# Pairing a minibinder with a strand of a DUF1643 protein

A tyrosine stood near the start of the target chain, on a β-strand that offered its backbone to a partner. The target was a DUF1643 domain-containing protein, and the partner was a 92-residue minibinder. Every structure and binding effect described here was predicted by a model, and none is an experimental finding.

Target sequence: MTKPYNSAVISECGRYRYELIRRWGDGPLLEFVMLNPSTADAEKDDPTIRRCIGFGKAWGYGGIVVHNLYAYRATAPDMLANVDDPIGPANRDYLGNKIATCTIAAWGAHPAAVGWWNGYPYNITAALKRPQLLCLGVNGNGSPKHPLYVPSSRTPIPWEAP

Starting binder: MLEIYNVHFWMELSDGRKYPGDLTISGDVDDLVDSILKDFIKKYKLDEDDVDEINFKQVYYDNDDSISASFMMYLKVKDEDYVLKGSYTFKR

Structure prediction before any mutation:
Amino acid sequence: MTKPYNSAVISECGRYRYELIRRWGDGPLLEFVMLNPSTADAEKDDPTIRRCIGFGKAWGYGGIVVHNLYAYRATAPDMLANVDDPIGPANRDYLGNKIATCTIAAWGAHPAAVGWWNGYPYNITAALKRPQLLCLGVNGNGSPKHPLYVPSSRTPIPWEAP
Amino acid sequence: MLEIYNVHFWMELSDGRKYPGDLTISGDVDDLVDSILKDFIKKYKLDEDDVDEINFKQVYYDNDDSISASFMMYLKVKDEDYVLKGSYTFKR
């Protein structure tokens, strides 16, 4: 029986967050994959993390794990364009670490999620391989909706990469 | 996917002495946290039911083929606060 706990993995320099966990019960973990982290850490939640916790509880999960396409901590996604390595040296390792039974793709419509952006030839979403990939809805460009832009009553649907 | 964690941790006494523990764990991060907690609880003759709060702060260190991290595990047990410090590695 797993005790409730909070966790986060931060880089030594403090600029990257590779993983965040909120464990409240024994059920499986629900994963959210978003664009990039903001201010939340092991002790502190931000509005996005609070919304993810709400979904996890409403759907009967025992916790959440949050990973990001980019690990660089920034309050606005446009700031990623000014960073030499917005993905982060360890982020591929954490994205490859499949500790959840279900994954919500939730990175929003920002161009950084659609492959070529600001000189990056990497299709960052193609590396995301999960046994069950869902979303909270689909934006006009085919991207999965961010948790703050959907009602708290939203239920997940299958997501297919455009 | 299950990982093998090689864990070294300690709680420092007020005089700077360290109370070490070494664990090898097969599992995920839930198993990592649980195993460290249970080892501490057993050694200090505490009651797991009295644990009110666990915050597991991890700092990643760059490595070639593995994850390596130092950590601080903050525990609230009844009216007492404990801080375990340690490190682990695992290879994926």

That tyrosine was the target's Tyr5. The binder's third strand, from Ile54 to Tyr60, ran alongside it, making backbone hydrogen bonds with the target's Asn6, Ala8, Ile10 and Glu12. The binder's first helix lay over Tyr5 and reached the target's Lys3, Ile21 and Arg23. At the other end of the paired strands, the binder met a target helix carrying Ala90, Asp93 and Tyr94.

At each step, a script made one mutation in the best binder so far, the working design, and the result was compared with that design.

## 1. Q58Y

The binder's Gln58 sat in the pairing strand. Its backbone bonded to the target's Ala8 and Ile10, while its side chain hydrogen-bonded to Ser7 and rested against Val9. The calculation strongly disfavored tyrosine here, and the mutation was dropped. No reliable binding arrangement emerged. A rigid ring probably could not fit where the slimmer amide had reached Ser7.

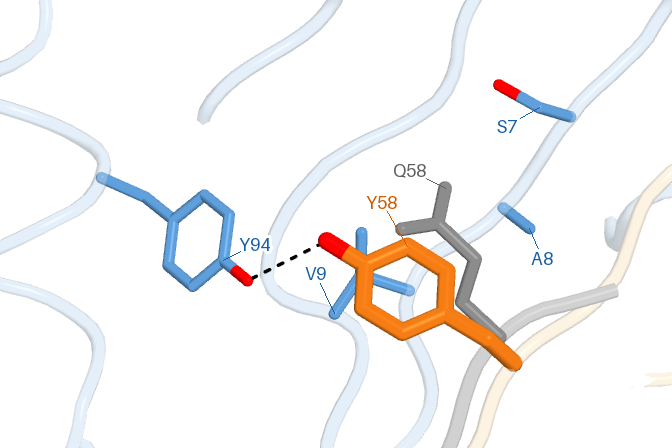
Q58Y near the target's Ser7, Ala8, Val9 and Tyr94, with the old side chain in gray, the new one in orange and target residues in blue. Throughout, dashed lines are the polar contacts of just the one model drawn; a bond that most other predictions lack is treated as absent in the text.

## 2. Y88M

Tyr88, in the binder's fifth strand, had no consistent contact with the target. Methionine in its place was far inferior by the score and was discarded. The model could no longer place the binder with confidence. Interface contacts do not explain this, though the ring may have supported the binder's own fold.

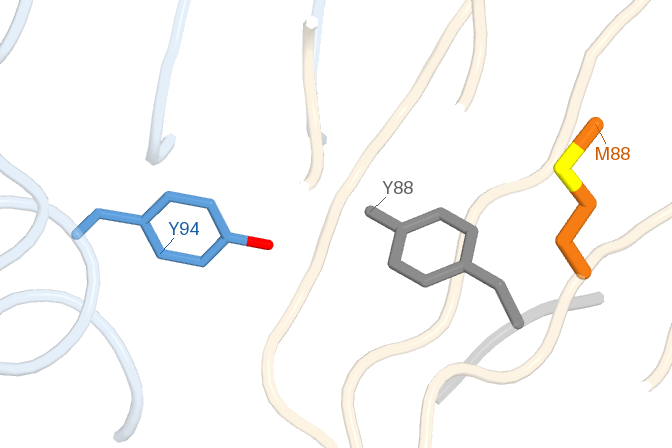
Y88M overlaid on the earlier pose, with the target's Tyr94.

## 3. K57M

Lys57 pointed from the binder's pairing strand toward the target's loop residues Ala42 and Glu43. Methionine was predicted to be harmless but no improvement, so lysine stayed. Met57 still touched Ala42 and gave up Glu43, suggesting that a positive charge near that glutamate contributed little.

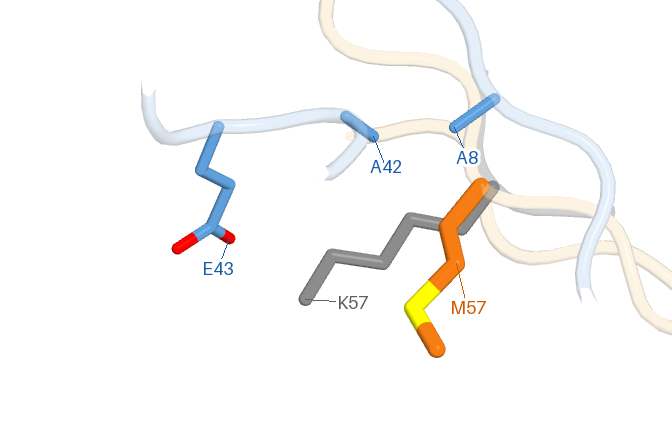
K57M beside the target's Ala8, Ala42 and Glu43.

## 4. I54Y

At the start of the pairing strand, the binder's Ile54 nestled against the target's Lys3 and Tyr5 and bonded through its backbone to Asn6. Tyrosine was predicted to be very harmful and was not kept. The complex had no dependable pose. Isoleucine is compact, hydrophobic and well suited to strands, and a larger ring may have crowded this corner.

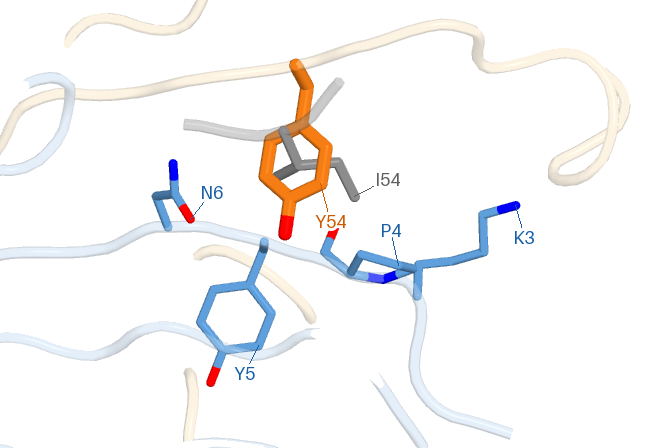
I54Y overlaid on the earlier pose, with the target's Lys3, Pro4, Tyr5 and Asn6.

## 5. Y60R

At the strand's other end, the binder's Tyr60 made backbone bonds to the target's Ile10 and Glu12 and leaned on Tyr18 and Ala90. The calculation favored arginine, and Y60R entered the working design.

Arg60 preserved those contacts, reached the target's Tyr94 and formed a salt bridge with Asp93. The binder's Asp62 also came to touch the target's Pro89. Arginine likely suited the spot because its long stem could cover nonpolar surface while its charged tip met the acid on the helix.

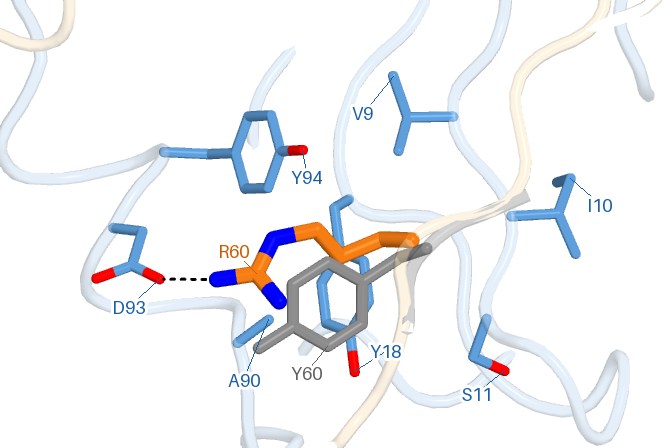
Y60R among the target's Ile10, Tyr18, Ala90, Asp93 and Tyr94.

## 6. K57Q

In the new working design, the binder's Lys57 only grazed the target's Ala8, Ala42 and Glu43. Glutamine was neither superior nor inferior by the score, and it was not adopted. Gln57 lay against Ala42, and the binder's Arg60 gained a hydrogen bond to the target's Tyr94. As with methionine, removing the charge seemed to cost little.

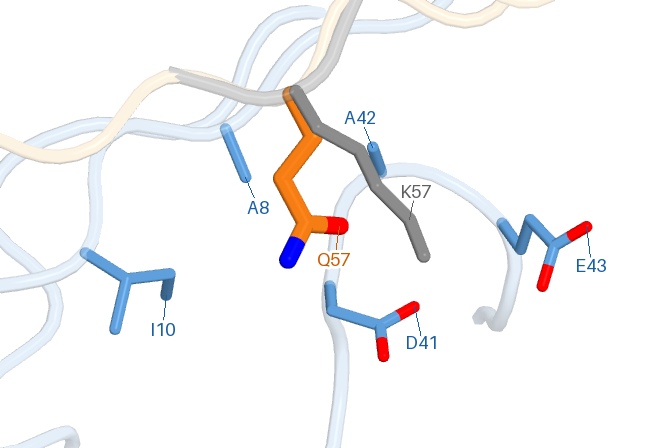
K57Q near the target's Ala8, Ala42 and Glu43.

## 7. Q58I

This mutation put a branched hydrocarbon in place of the binder's Gln58, the hydrogen-bond partner of the target's Ser7. The result was inferior by the score, so glutamine remained.

Ile58 held the backbone pairing and the contact with the target's Val9, but could not bond to Ser7. The binder's Phe56 also lost its backbone bond to that serine, while Arg60 and Asp62 lost touch with the target's Tyr18 and Pro89, respectively. New contacts with the target's Tyr5 and Tyr94 did not compensate. Together with step 1, this suggested that the position needed a slender polar group for Ser7.

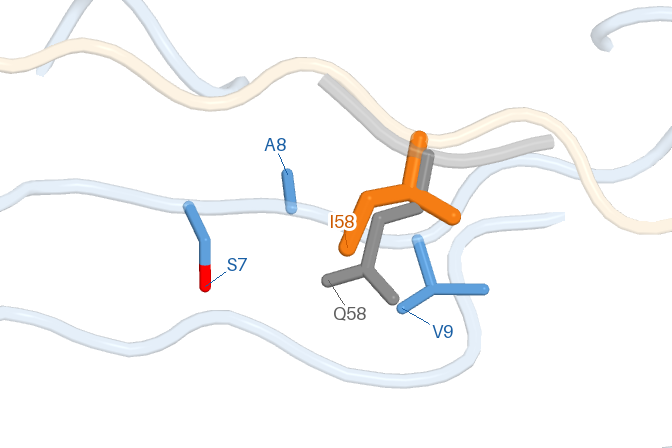
Q58I opposite the target's Ser7, Ala8 and Val9.

## 8. I54N

Here a small polar amide replaced the binder's Ile54, which lay against the target's Lys3 and Tyr5. Asparagine was heavily disfavored by the calculation and was set aside. The binder's placement became uncertain. Since tyrosine had also fared badly, the position probably required both the shape and the hydrophobic character of isoleucine.

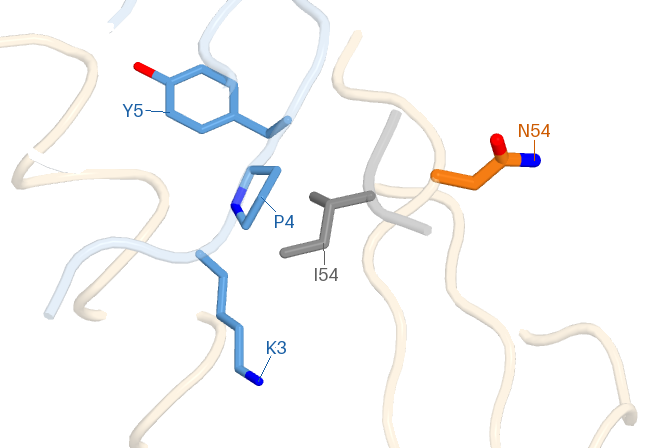
I54N overlaid on the earlier pose, with the target's Lys3, Pro4 and Tyr5.

## 9. N55L

Asn55, next along the binder's strand, touched the target's Glu43. The prediction for leucine was severely harmful, and the working design stood.

The binder shifted, and Leu55 settled against the target's Pro4 and Tyr5. The binder's Asp34 gained a salt bridge with the target's Lys3, but Asp30 lost its bonds to Tyr5 and Arg23, and Val29 left Ile21. The leucine may have sought nonpolar neighbors at the expense of the helix's original anchoring.

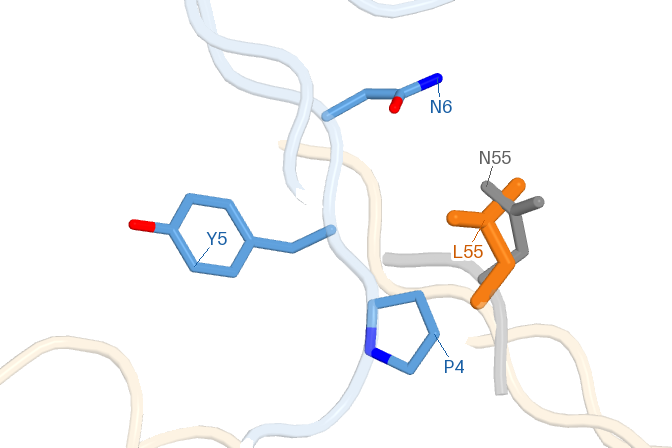
N55L with the target's Pro4, Tyr5 and Asn6, the old binder overlaid on the new pose.

## 10. V33Q

From the binder's first helix, Val33 pressed against the target's Tyr5. By the score, glutamine was greatly inferior, and it went no further. The model found no convincing way to dock this variant. A longer, polar side chain was presumably a poor substitute for a small hydrophobic one against the aromatic ring.

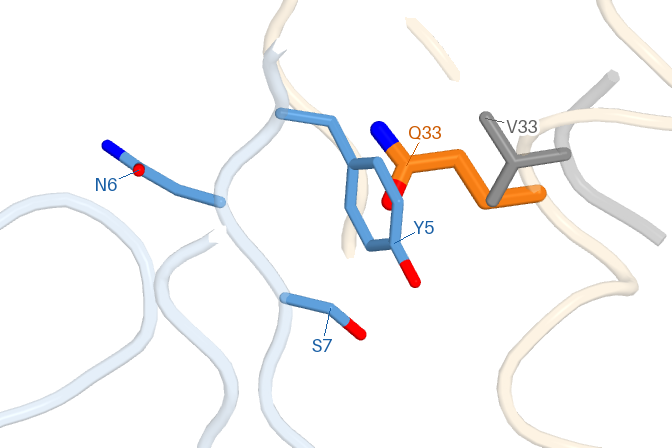
V33Q overlaid on the earlier pose, with the target's Tyr5, Asn6 and Ser7.

## 11. Y61N

Just beyond the pairing strand, the binder's loop residue Tyr61 lay against the target's Glu12. The calculation was indifferent to asparagine, and tyrosine was retained. Asn61 only brushed Glu12, while the binder's Arg60 gained a hydrogen bond to the target's Tyr94. The ring's contact at this edge appeared dispensable.

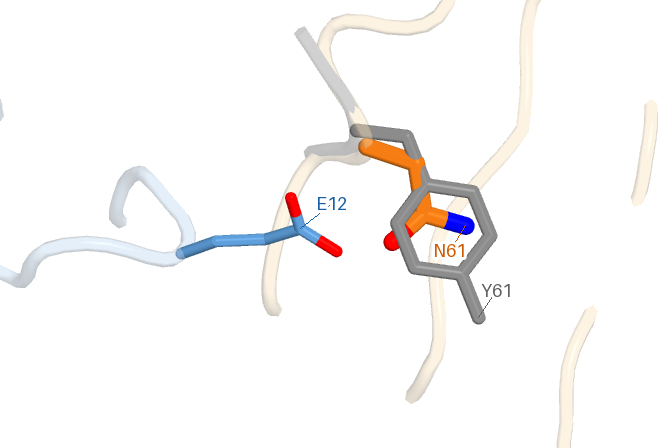
Y61N next to the target's Glu12.

## 12. D62S

Asp62, in the same binder loop, touched the target's Pro89 and sat near the like charge of Glu12. Serine was predicted to be highly harmful and was rejected.

Ser62 made a backbone bond to the target's Ile10, a partner of Arg60 in the working design, and the binder's Val59 also moved against Ile10. This suggested that the strand pairing had rearranged. The aspartate may have shaped the loop in a way that outweighed any repulsion.

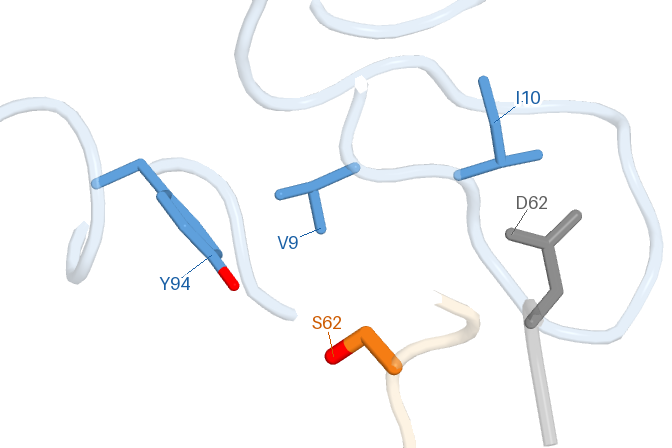
D62S with the target's Val9, Ile10 and Tyr94, the old binder overlaid on the new pose.

## 13. R60W

The binder's Arg60 contacted the target's Tyr18, Ala90 and Tyr94 and formed a salt bridge with Asp93. Tryptophan was sharply disfavored by the calculation, so arginine stayed.

Trp60 kept the backbone bonds and nonpolar contacts and added the target's Pro89, which the binder's Asp62 no longer touched. The salt bridge was gone. With both tyrosine and tryptophan behind arginine, pairing with Asp93 seemed to matter more than aromatic surface.

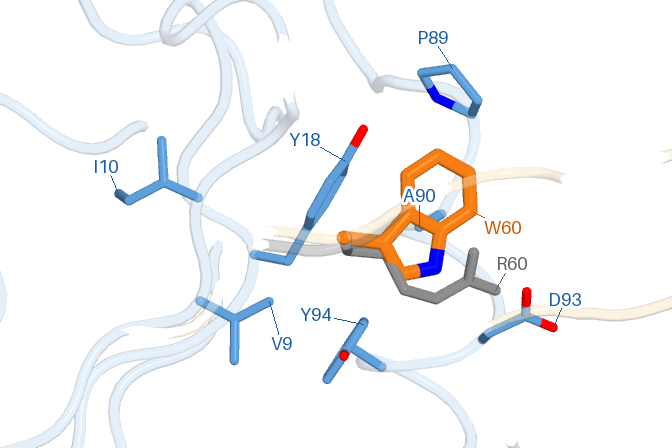
R60W among the target's Tyr18, Pro89, Ala90, Asp93 and Tyr94.

## 14. D30E

Asp30, on the binder's first helix, hydrogen-bonded to the target's Tyr5 and formed a salt bridge with Arg23. Glutamate, one carbon longer, was superior by the score, and D30E joined Y60R in the working design.

Glu30 kept both polar interactions and added close contact with the target's Tyr5 and Leu29. The binder's Met1 gained a backbone bond to the target's Gly96, Leu2 met Tyr94, and Asp28 met Ile99. The binder's Val29 and Asp62 lost their contacts with the target's Ile21 and Pro89. The extra reach probably let the helix settle more favorably without giving up its charge pairing.

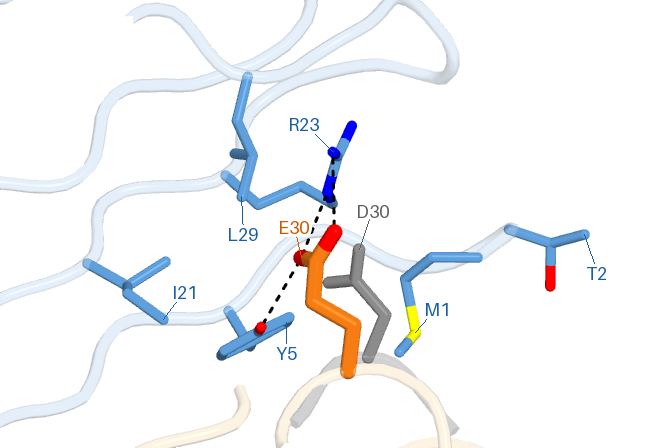
D30E near the target's Tyr5, Ile21, Arg23 and Leu29.

## 15. K57Q

The binder's Lys57 now formed a salt bridge with the target's Glu43, as well as touching Ala42. Glutamine was again predicted to be harmless, without benefit, and was not carried forward.

Gln57 kept only Ala42. The binder's Asn55 gained a hydrogen bond to that alanine's backbone, while Met1 lost its bond to the target's Gly96. The salt bridge looked expendable, perhaps because water competes well for such pairs at an interface's rim.

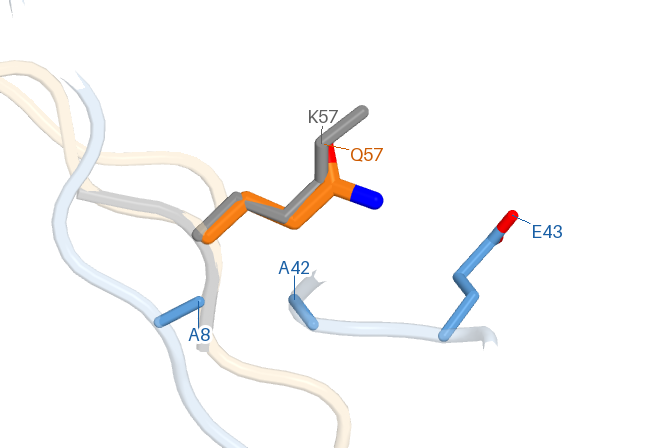
K57Q beside the target's Ala8, Ala42 and Glu43.

## 16. V33I

This mutation added one carbon to the binder's Val33, where it met the target's Tyr5. The calculation showed no real preference, so valine remained. Ile33 still rested on the ring, although the binder's Asp64 lost contact with the target's Pro89. Set beside step 10, this suggested that a branched hydrophobic side chain was what counted, with some latitude in size.

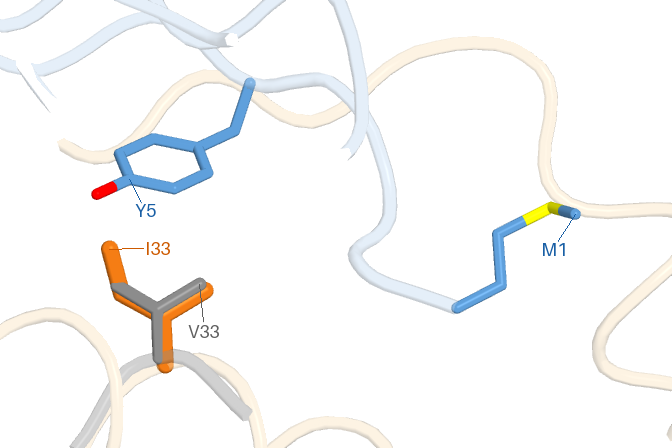
V33I with the target's Met1 and Tyr5.

## 17. D28N

Asp28, in the loop before the binder's first helix, touched the target's Ile99. Asparagine came out about level by the score and was not taken up. Asn28 made the same contact. The two side chains are similar in shape, and a charge probably mattered little beside a hydrocarbon.

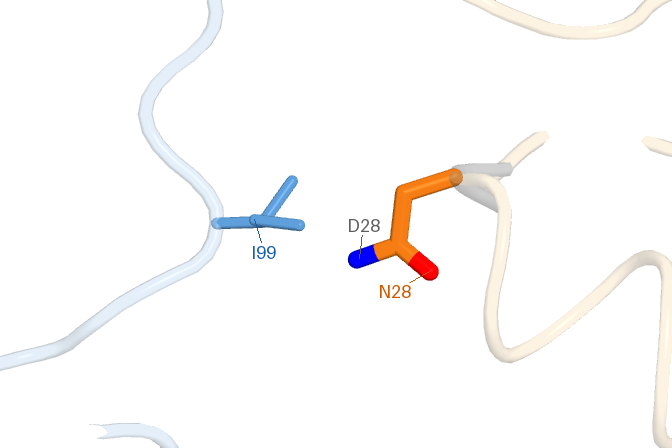
D28N against the target's Ile99.

## 18. D64P

The binder's Asp64, in the loop after the pairing strand, lay against the target's Pro89. Proline was predicted to be helpful, and D64P was added to the working design. Pro64 touched the same residue, so no new partner explained the gain. Its nonpolar ring may have matched Pro89 better than a carboxylate did, and its constrained backbone may have steadied the loop.

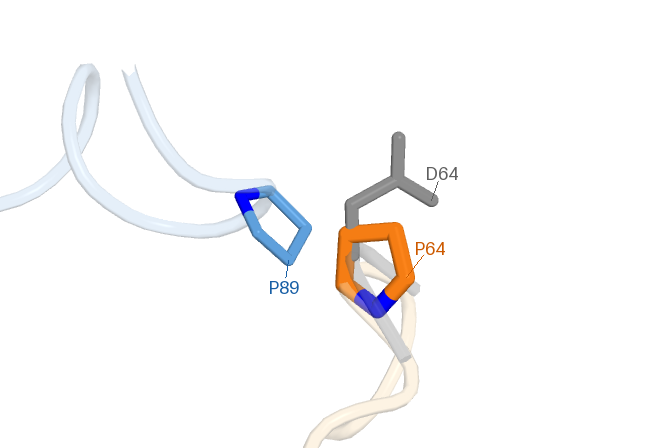
D64P against the target's Pro89.

## What this target wanted from a binder

The best design carried D30E+Y60R+D64P. It was far superior to the starting binder by the score, and its interface was modelled with confidence.

Final binder: MLEIYNVHFWMELSDGRKYPGDLTISGDVEDLVDSILKDFIKKYKLDEDDVDEINFKQVRYDNPDSISASFMMYLKVKDEDYVLKGSYTFKR

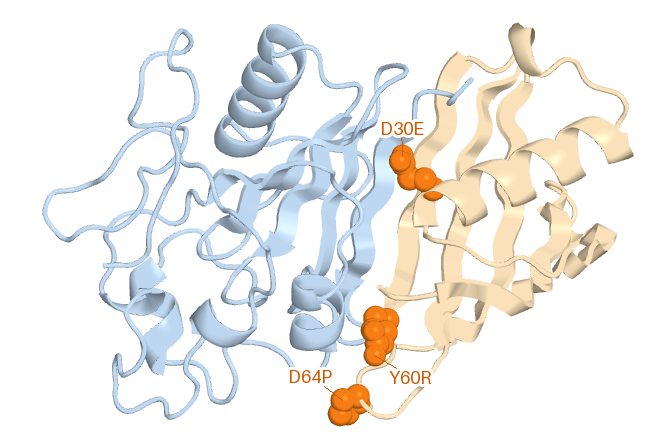
The whole final complex, with the target in pale blue, the binder in pale orange and the side chains that differ from the start as orange spheres.

The predictions favored a binder strand paired with the target from Asn6 to Glu12, through the backbones of Ile54, Phe56, Gln58 and Arg60. At its center, glutamine at binder position 58 supplied a hydrogen bond to the target's Ser7.

Around the target's Tyr5, they favored compact hydrophobic side chains: isoleucine at binder position 54 and valine or isoleucine at 33. Glutamate at 30 suited both that tyrosine and the target's Arg23. At the opposite end, they favored arginine at binder position 60, facing the target's Asp93, and proline at 64, against Pro89. Binder positions 28, 57 and 61 tolerated the substitutions tried.

The changes to avoid, according to the predictions, were aromatic rings at binder positions 54, 58 and 60, polar amides at 33 and 54, and hydrocarbon side chains at 55 and 58. The calculation also favored leaving the binder's Asp62 and Tyr88 in place, although one sat near a like charge and the other made no steady contact with the target.